# Mutating a nanobody against a DUF2470 domain-containing protein

The target is a DUF2470 domain-containing protein from *Geotrichum candidum*.

Target sequence: MTQHSDSPIKTIDQLITYINKFHTLALYDLLIVHASVDIDPAAPTSHIRLLTIKPDRLILEYESAFFNLPVKARIPVNPPFPSVTDADTADVRARILDGLAREAAHDRGFVTTAPVTSYLLPTSFLELGVIVGTFLNVPPLRDYVFSHFLPDSVANSEVIRAIEYYPWLLFVSVMAIHATELVTLMRPLAYRARVAPEVKWRWYFATLTEGYPAIRRLKTLLK

Starting nanobody, numbered sequentially along the chain: QVQLQESGGGLVQAGGSLRLSCAASGITGIVIQMAWYRQTPGKQRERIAIIYIDGSTKYVDSVKGRFTISRDDAKNTMYLQMNSLIPEDTAVYYCNLSILRNGYLDFFWGRGTQVTVSS

Modelled complex:
């Protein structure tokens, strides 16, 4: 969780505040794994927060739909947090809690403990070239490019004449490949990574225009 | 102190049946749900059946129609009737309770019982 910290966490209260601000999904994961509770973090009545970190347990509060009231859940920590000096207590507990959160997320089939809220722009010549190539593969644009920007020796080649004979075949084929990658690779990855709805469409559109490079780029955020 | 004891596990031939029991003692609150889990070596523990305080049940797809969870509140005992067993059902089976007391939800696990289904 060090990539989400803007400052050192030095006290247990600072740790609790940090977790409640940035890692409510981890609290849901811990509750669901330990309690077998069918709770939807996206439901409008859903609410969870960490109240206390004790040496052998966490105390969470969540809104129970079954009781229609707030309920406190005691999540055991096994083995208990080690006894350490006050100066190191928050750091040691944060590291152990990070491990527990990752394990709970993994048990639920996820690879993240917090939502992915960012989109990475392509920066390599390969990625940019694929994007430009995809847009320029639309037949009217492609025909304009071929007639105005290729030398005659290349424009008259067998490959270019084959492309011109079936003008929509290459375009449809590339779009079908990218759509297949979106459905079979990007959508499952976005689910497992918990990509936030605010940025999900950007990753999907990037996959349609870039194909696999967009998927590889999302994976760099998950390391 | 709440303690859970599973029983009824063992070796059974494919197609056979077993009934697992989970006897609870020391209950000092409202049992809001009871569940059976299983774990094969090298895999994560999987919830296979759950029964809620209102009597409603849920099952994982791999056991629907074959396994039945039930409870006997007079004996503080939960049961899992396992029929039409297959070798893939071989696992350690654990019972789990969730208890609400004084506004706190606490979770308790049994020690587990081995079920082995021979082909």
């Amino acid at each position: 969780m060090t990539q989400h910290s803007d400052s050192p966490i030095k006290t247990i209260d600072q740790l609790i505040t940090y977790i409640n601000k940035f890692h409510t999904l981890a609290l849901y994961d811990l509750l669901i794994v330990h309690a077998s509770v069918d709770i939807d973090p996206a439901a409008p009545t859903s609410h969870i927060r960490l109240l206390t970190i004790k040496p052998d347990r966490l105390i969470l509060e969540y809104e129970s739909a079954f009781f229609n009231l707030p309920v406190k859940a005691r999540i055991p920590v096994n083995p208990p947090f080690p006894s350490v000096t006050d100066a190191d207590t928050a750091d040691v507990r944060a590291r152990i809690l990070d491990g527990l959160a990752r394990e709970a997320a993994h048990d639920r089939g996820f690879v993240t403990t917090a939502p992915v809220t960012s989109y990475l722009l392509p920066t390599s010549f390969l990625e940019l070239g694929v994007i430009v190539g995809t847009f320029l593969n639309v037949p009217p644009l492609r025909d304009y490019v071929f007639s105005h920007f290729l030398p005659d020796s290349v424009a008259n080649s067998e490959v270019i004449r084959a492309i011109e004979y079936y003008p929509w075949l290459l375009f449809v084929s590339v779009m079908a490949i990218h759509a297949t990658e979106l459905v079979t690779l990007m959508r499952p990855l976005a689910y497992r990574a918990r990509v936030a709805p605010e940025v999900k469409w950007r990753w999907y559109f990037a996959t349609l225009t870039e194909g696999y490079p967009a998927i590889r780029r999302l994976k760099t955020l998950l390391k | 102190q709440v303690q859970l004891q599973e029983s009824g596990g063992g070796l059974v031939q494919a197609g056979g049946s077993l009934r697992l029991s989970c006897a609870a003692s020391g209950i000092t609150g409202i049992v809001i749900q009871m569940a059976w889990y299983r774990q094969t070596p090298g895999k994560q523990r999987e919830r296979i059946a759950i029964i809620y305080i209102d009597g409603s049940t849920k099952y994982v797809d791999s056991v629907k129609g074959r396994f039945t969870i039930s409870r006997d509140d007079a004996k503080n005992t939960m049961y899992l009737q396992m029929n039409s067993l297959i070798p893939e059902d071989t696992a350690v089976y654990y019972c789990n309770l969730s208890i609400l007391r004084n506004g706190y939800l606490d979770f308790f696990w049994g020690r587990g019982t081995q079920v082995t289904v021979s082909s």

All complexes described here are computer models, and the binding outcomes drawn from them are predictions rather than measurements.

## 1. Mutant G103D/L105Y

For the G103D/L105Y mutant, predicted affinity falls sharply relative to the reference, the best design so far, which here is the starting nanobody. In the binder's CDR3, Gly103 and Leu105 form backbone hydrogen bonds with a target strand at Lys72. Leu105 also bonds to the backbone of target Arg74 and rests against Tyr62 and Ala73. The mutant has no reliable binding pose. Larger side chains may disturb this close backbone pairing, although the double mutation cannot show which is responsible.

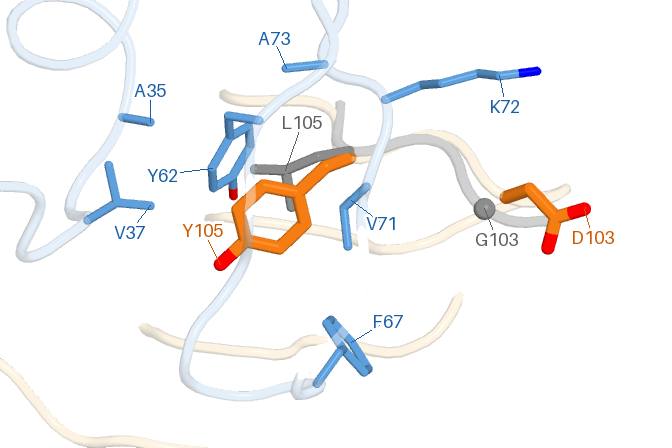
G103D/L105Y, with old side chains in gray, new ones in orange, and target residues including Tyr62, Lys72 and Ala73 in blue. Each close-up shows one of several predicted models, with close polar atoms joined by dashes; only those that persist from model to model count as bonds in the text.

## 2. Mutant F107Y

The binder with F107Y is predicted to be comparable to the reference, so Phe107 stays. This CDR3 ring touches target Ala35, Ala73, Arg74 and Ile75. Tyrosine lies against His34 and Ala35 and hydrogen-bonds to the Arg74 backbone, while binder Leu105 loses its own bond there. The gains and losses appear to cancel.

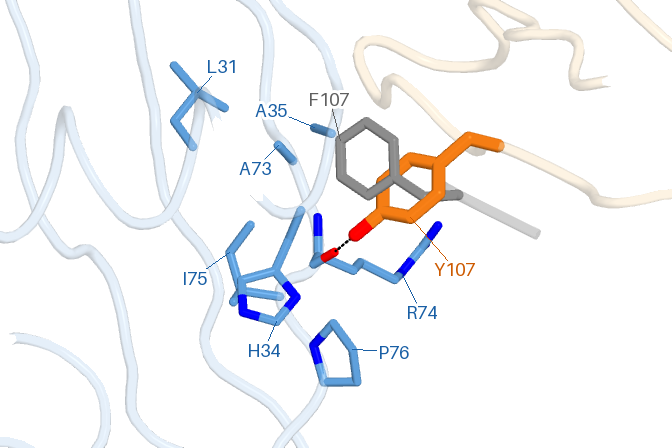
F107Y with target His34, Ala35 and Arg74.

## 3. Mutant Y104T/D106H

The model suggests that Y104T/D106H leaves affinity far lower than before. Binder Tyr104 lies across target Ile59, Lys72 and Arg74, and binder Asp106 forms a salt bridge with Arg74. The mutant, which cannot be placed with confidence, gives up both a broad ring and a negative charge. Either loss could contribute.

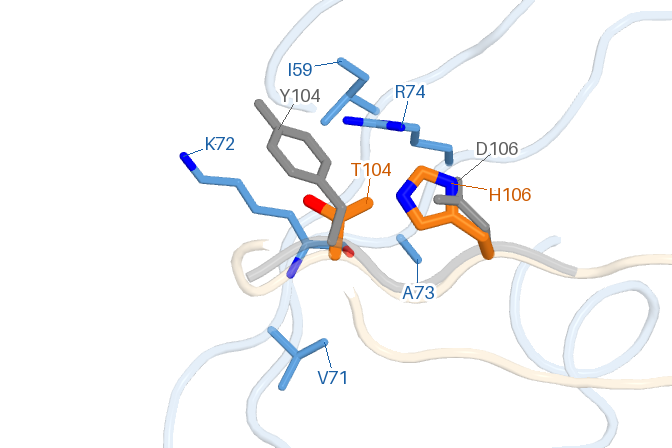
Y104T/D106H laid onto the earlier design's pose, with target Ile59, Lys72 and Arg74.

## 4. Mutant Y52K

For Y52K, computed affinity falls relative to the reference. Tyr52, in CDR2, hydrogen-bonds to target Asp38. Lysine might seem a natural partner for that carboxylate, yet no dependable pose emerges. Perhaps a flexible charged chain cannot replace a hydroxyl held in position by a ring.

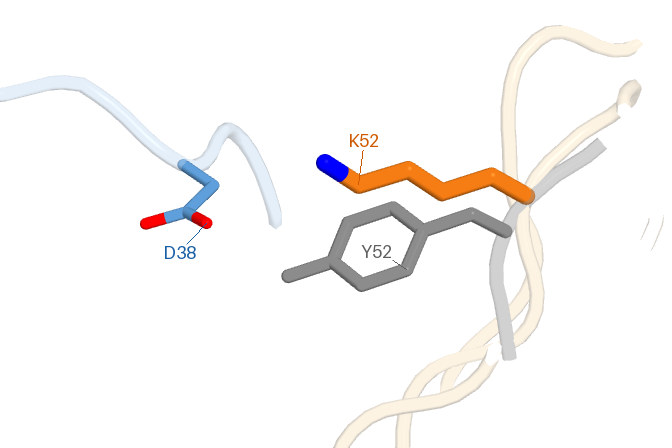
Y52K with target Asp38.

## 5. Mutant I50L

The I50L binder is expected to bind about as well as the reference and is not adopted. Ile50, in CDR2, only grazes target Ser36, and leucine finds no lasting contact. The hydrogen bond from binder Tyr52 to target Asp38 also disappears, suggesting that losing this bond does not by itself explain the Y52K result.

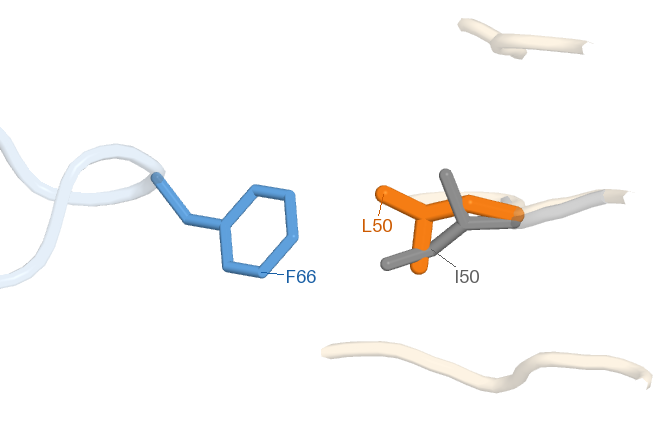
I50L with target Phe66, the old binder laid onto the new pose.

## 6. Mutant L105Y

Modelling suggests that L105Y alone leaves affinity far lower than before. Leu105 pairs with the target backbone at Lys72 and Arg74 and fits against Tyr62 and Ala73, whereas the tyrosine mutant has no credible pose. The larger ring probably crowds this site. L105Y is therefore sufficient for a loss like that of mutant 1, and the effect of G103D remains unknown.

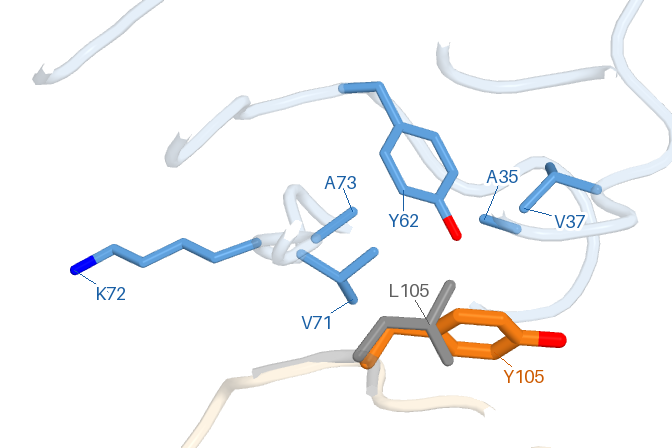
L105Y with target Tyr62, Lys72 and Ala73.

## 7. Mutant Y104W

For Y104W, predicted affinity rises, and this mutant becomes the reference. Tryptophan meets the same target residues as tyrosine: Ile59, Lys72 and Arg74. Its broader ring may better cover the isoleucine and the aliphatic stems of the two basic side chains. Elsewhere, binder Leu100 gains contact with target Val71. The improvement comes despite binder Gln44 and Phe107 leaving target Asp107 and Ala73, respectively, and binder Leu105 losing its backbone bond to Arg74.

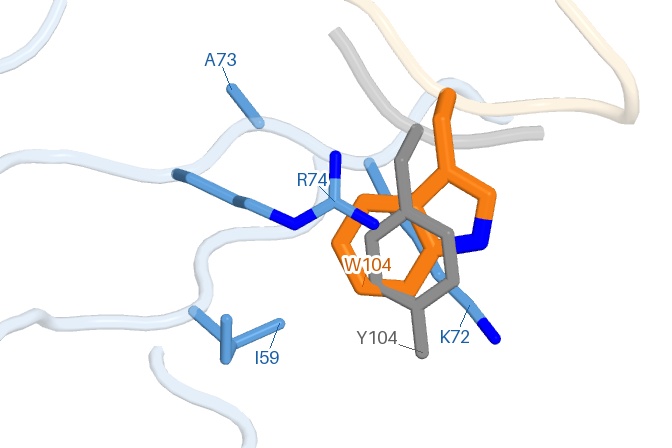
Y104W with target Ile59, Lys72 and Arg74.

## 8. Mutant I53K

With I53K, the binder is predicted to be weaker than the reference. Both side chains at this CDR2 position touch target Phe66, but binder Asp54 loses contact with that ring, while binder Gln33 gains contact with target Ser36. A charged lysine is plausibly a poorer neighbour for Phe66 than a nonpolar isoleucine.

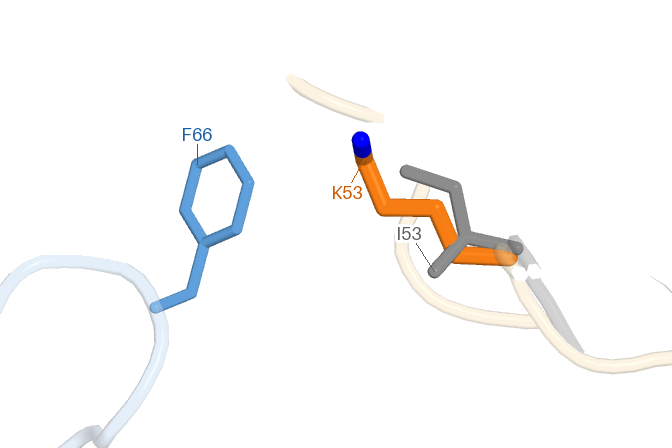
I53K with target Phe66, the old binder laid onto the new pose.

## 9. Mutant L100K

The model puts affinity far lower after L100K. Leu100, in CDR3, sits against target Phe67 and Val71, and with lysine the complex has no well-defined arrangement. The likely cost is that of pressing a charge onto a hydrophobic patch.

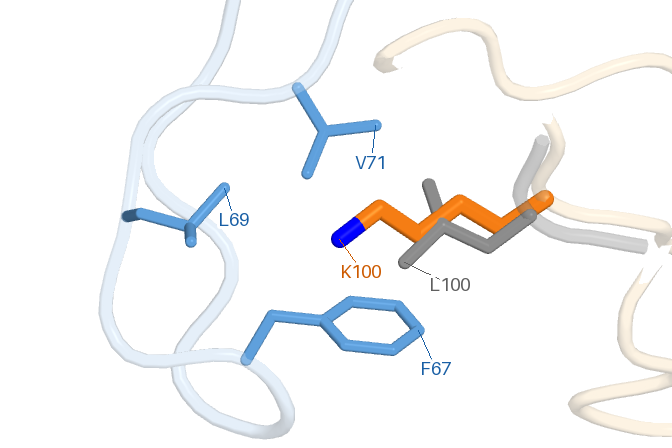
L100K with target Phe67, Leu69 and Val71.

## 10. Mutant F107W

For F107W, modelled affinity rises, and the mutation joins Y104W in the reference. Phe107 touches only target Ala35 in the Y104W background. Tryptophan contacts both His34 and Ala35 in a target helix and hydrogen-bonds to the His34 backbone. Its indole NH supplies a donor that phenylalanine lacks. Placement seems to matter, since tyrosine bonds to target Arg74 instead and brings no gain in mutant 2.

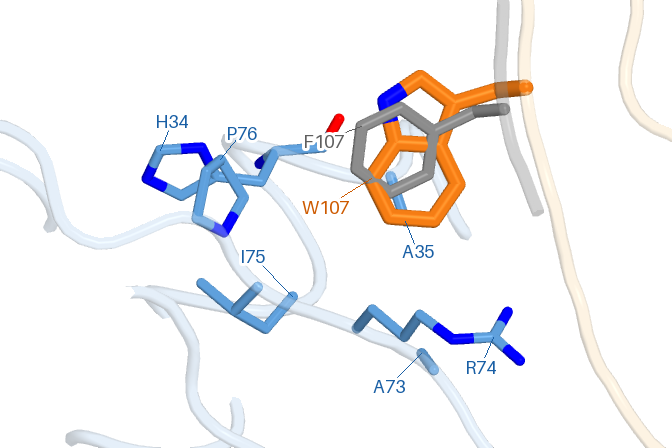
F107W with target His34, Ala35 and Arg74.

## 11. Mutant W104Y

The binder with the reversion W104Y is predicted to be much weaker than the reference, so Trp104 stays. Tyrosine still touches target Ile59, Lys72 and Arg74, and binder Tyr37 even gains contact with target Ser36. The result supports a preference for the larger ring, but the contacts do not explain the size of the drop.

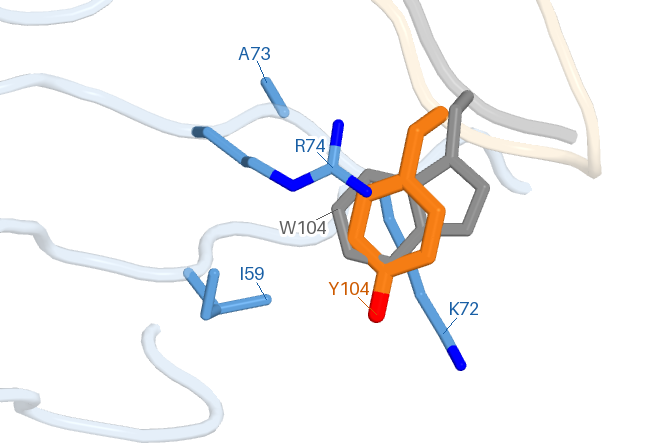
W104Y with target Ile59, Lys72 and Arg74.

## 12. Mutant I53T/K58V

The model suggests that I53T/K58V leaves affinity lower than before. In CDR2, Thr53 retains little of isoleucine's contact with target Phe66. Val58 gives up lysine's salt bridge to target Asp38 and finds no stable partner. Either the nonpolar or the electrostatic loss could be responsible.

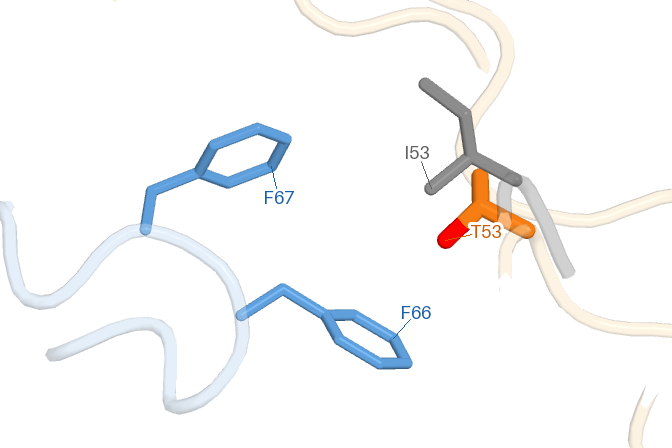
I53T with target Phe66 and Phe67.

## 13. Mutant I32L/W104E

For I32L/W104E, predicted affinity falls steeply. In the reference, Ile32 of CDR1 touches target Phe67, and Trp104 covers target Ile59, Lys72 and Arg74. The mutant yields no trustworthy pose. Glutamate complements the nearby positive charges but probably cannot replace the ring's surface, although I32L may share the blame.

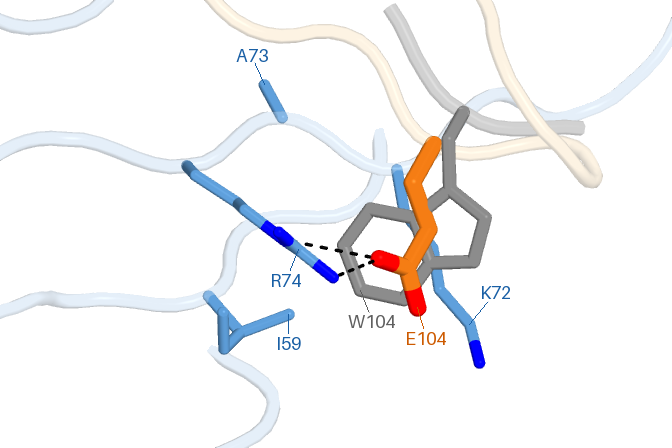
W104E with target Ile59, Lys72 and Arg74.

## 14. Mutant L100I/W107R

The binder with L100I/W107R is predicted to be stronger and becomes the reference. Ile100 keeps leucine's contacts with target Phe67 and Val71. Arg107, like tryptophan, lies against target His34 and Ala35 and bonds to the His34 backbone, so this role appears not to require a ring. Binder Tyr52 gains a hydrogen bond to the target Ser36 backbone as binder Gln33 loses one, and binder Leu105 parts from target Tyr62. These shifts do not clearly explain the gain, and neither mutation can be credited alone.

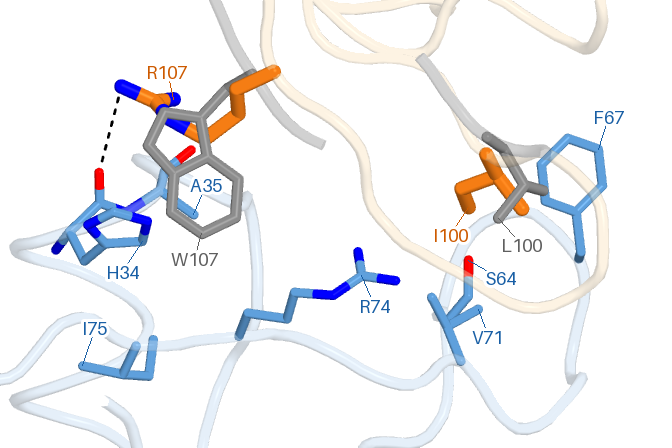
L100I/W107R with target His34, Ala35, Phe67 and Val71.

## 15. Mutant D106I

According to the model, D106I leaves affinity about where it was, and Asp106 is retained. Isoleucine loses the salt bridge to target Arg74 and makes no persistent contact. Binder Tyr52 and Ile53 gain contacts with target Phe66 and Phe67, respectively, while binder Arg107 no longer rests against target His34. Either the bridge contributes little or the new contacts offset its loss.

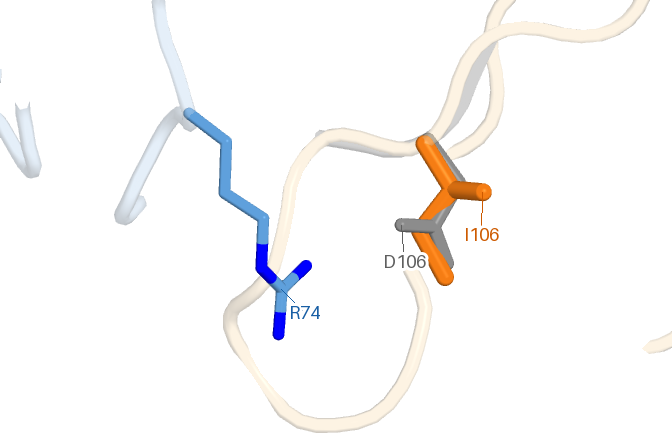
D106I with target Arg74.

## 16. Mutant I53F

For I53F, computed affinity stays roughly level, and the reference is unchanged. Where isoleucine touches target Phe66, phenylalanine reaches Phe67 as well, and binder Tyr52 also meets Phe66. This target loop seems to tolerate extra nonpolar bulk without rewarding it.

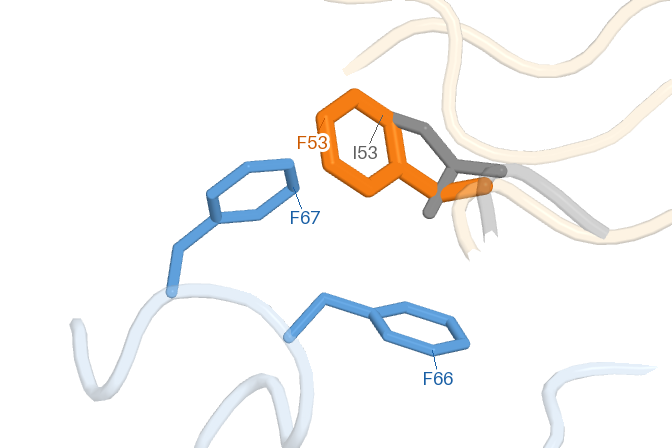
I53F with target Phe66 and Phe67.

## 17. Mutant I53V/R107K

The I53V/R107K binder is expected to be weaker than the reference. Val53 preserves the contact with target Phe66, but Lys107 only brushes target His34, Ala35 and Ser36 and lacks arginine's bond to the His34 backbone. Binder Gln33 regains its bond to the Ser36 backbone. Positive charge alone may be insufficient at position 107, although the smaller valine could also contribute.

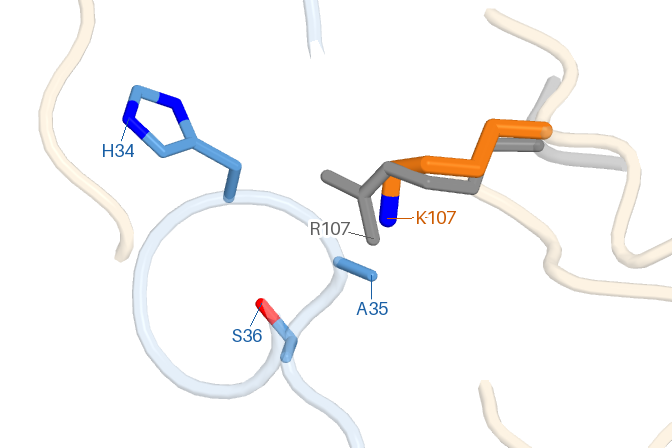
R107K with target His34, Ala35 and Ser36.

## What this target favors

The best design overall is mutant 14, which carries L100I/Y104W/F107R relative to the start. It is predicted to bind far better than the starting nanobody, and its interface is modelled with confidence.

Final sequence: QVQLQESGGGLVQAGGSLRLSCAASGITGIVIQMAWYRQTPGKQRERIAIIYIDGSTKYVDSVKGRFTISRDDAKNTMYLQMNSLIPEDTAVYYCNLSIIRNGWLDRFWGRGTQVTVSS

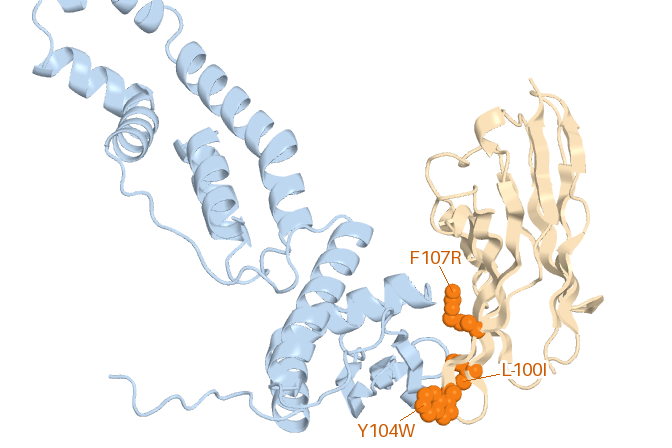
The final complex, with the target in pale blue, the binder in pale orange and the side chains that differ from the start as orange spheres.

The predictions favor a CDR3 whose Gly103 and Leu105 pair with the target backbone at Lys72, with tryptophan at binder position 104 spread over target Ile59, Lys72 and Arg74. They favor leucine or isoleucine at binder position 100, against target Phe67 and Val71, and arginine or tryptophan at 107, donating a hydrogen bond to the target His34 backbone. Around this core, binder Ile30 and Ile32 meet target Phe67, binder Tyr52 engages target Ser36 and Asp38, and isoleucine or phenylalanine at binder position 53 suits target Phe66. The salt bridge from binder Asp106 appears dispensable.

The models argue against tyrosine at binder position 105, a smaller ring at 104, and lysine at 52, 53 or 100. Threonine or glutamate at 104, lysine at 107 and removal of Lys58 are also suspect, although that evidence comes only from double mutants.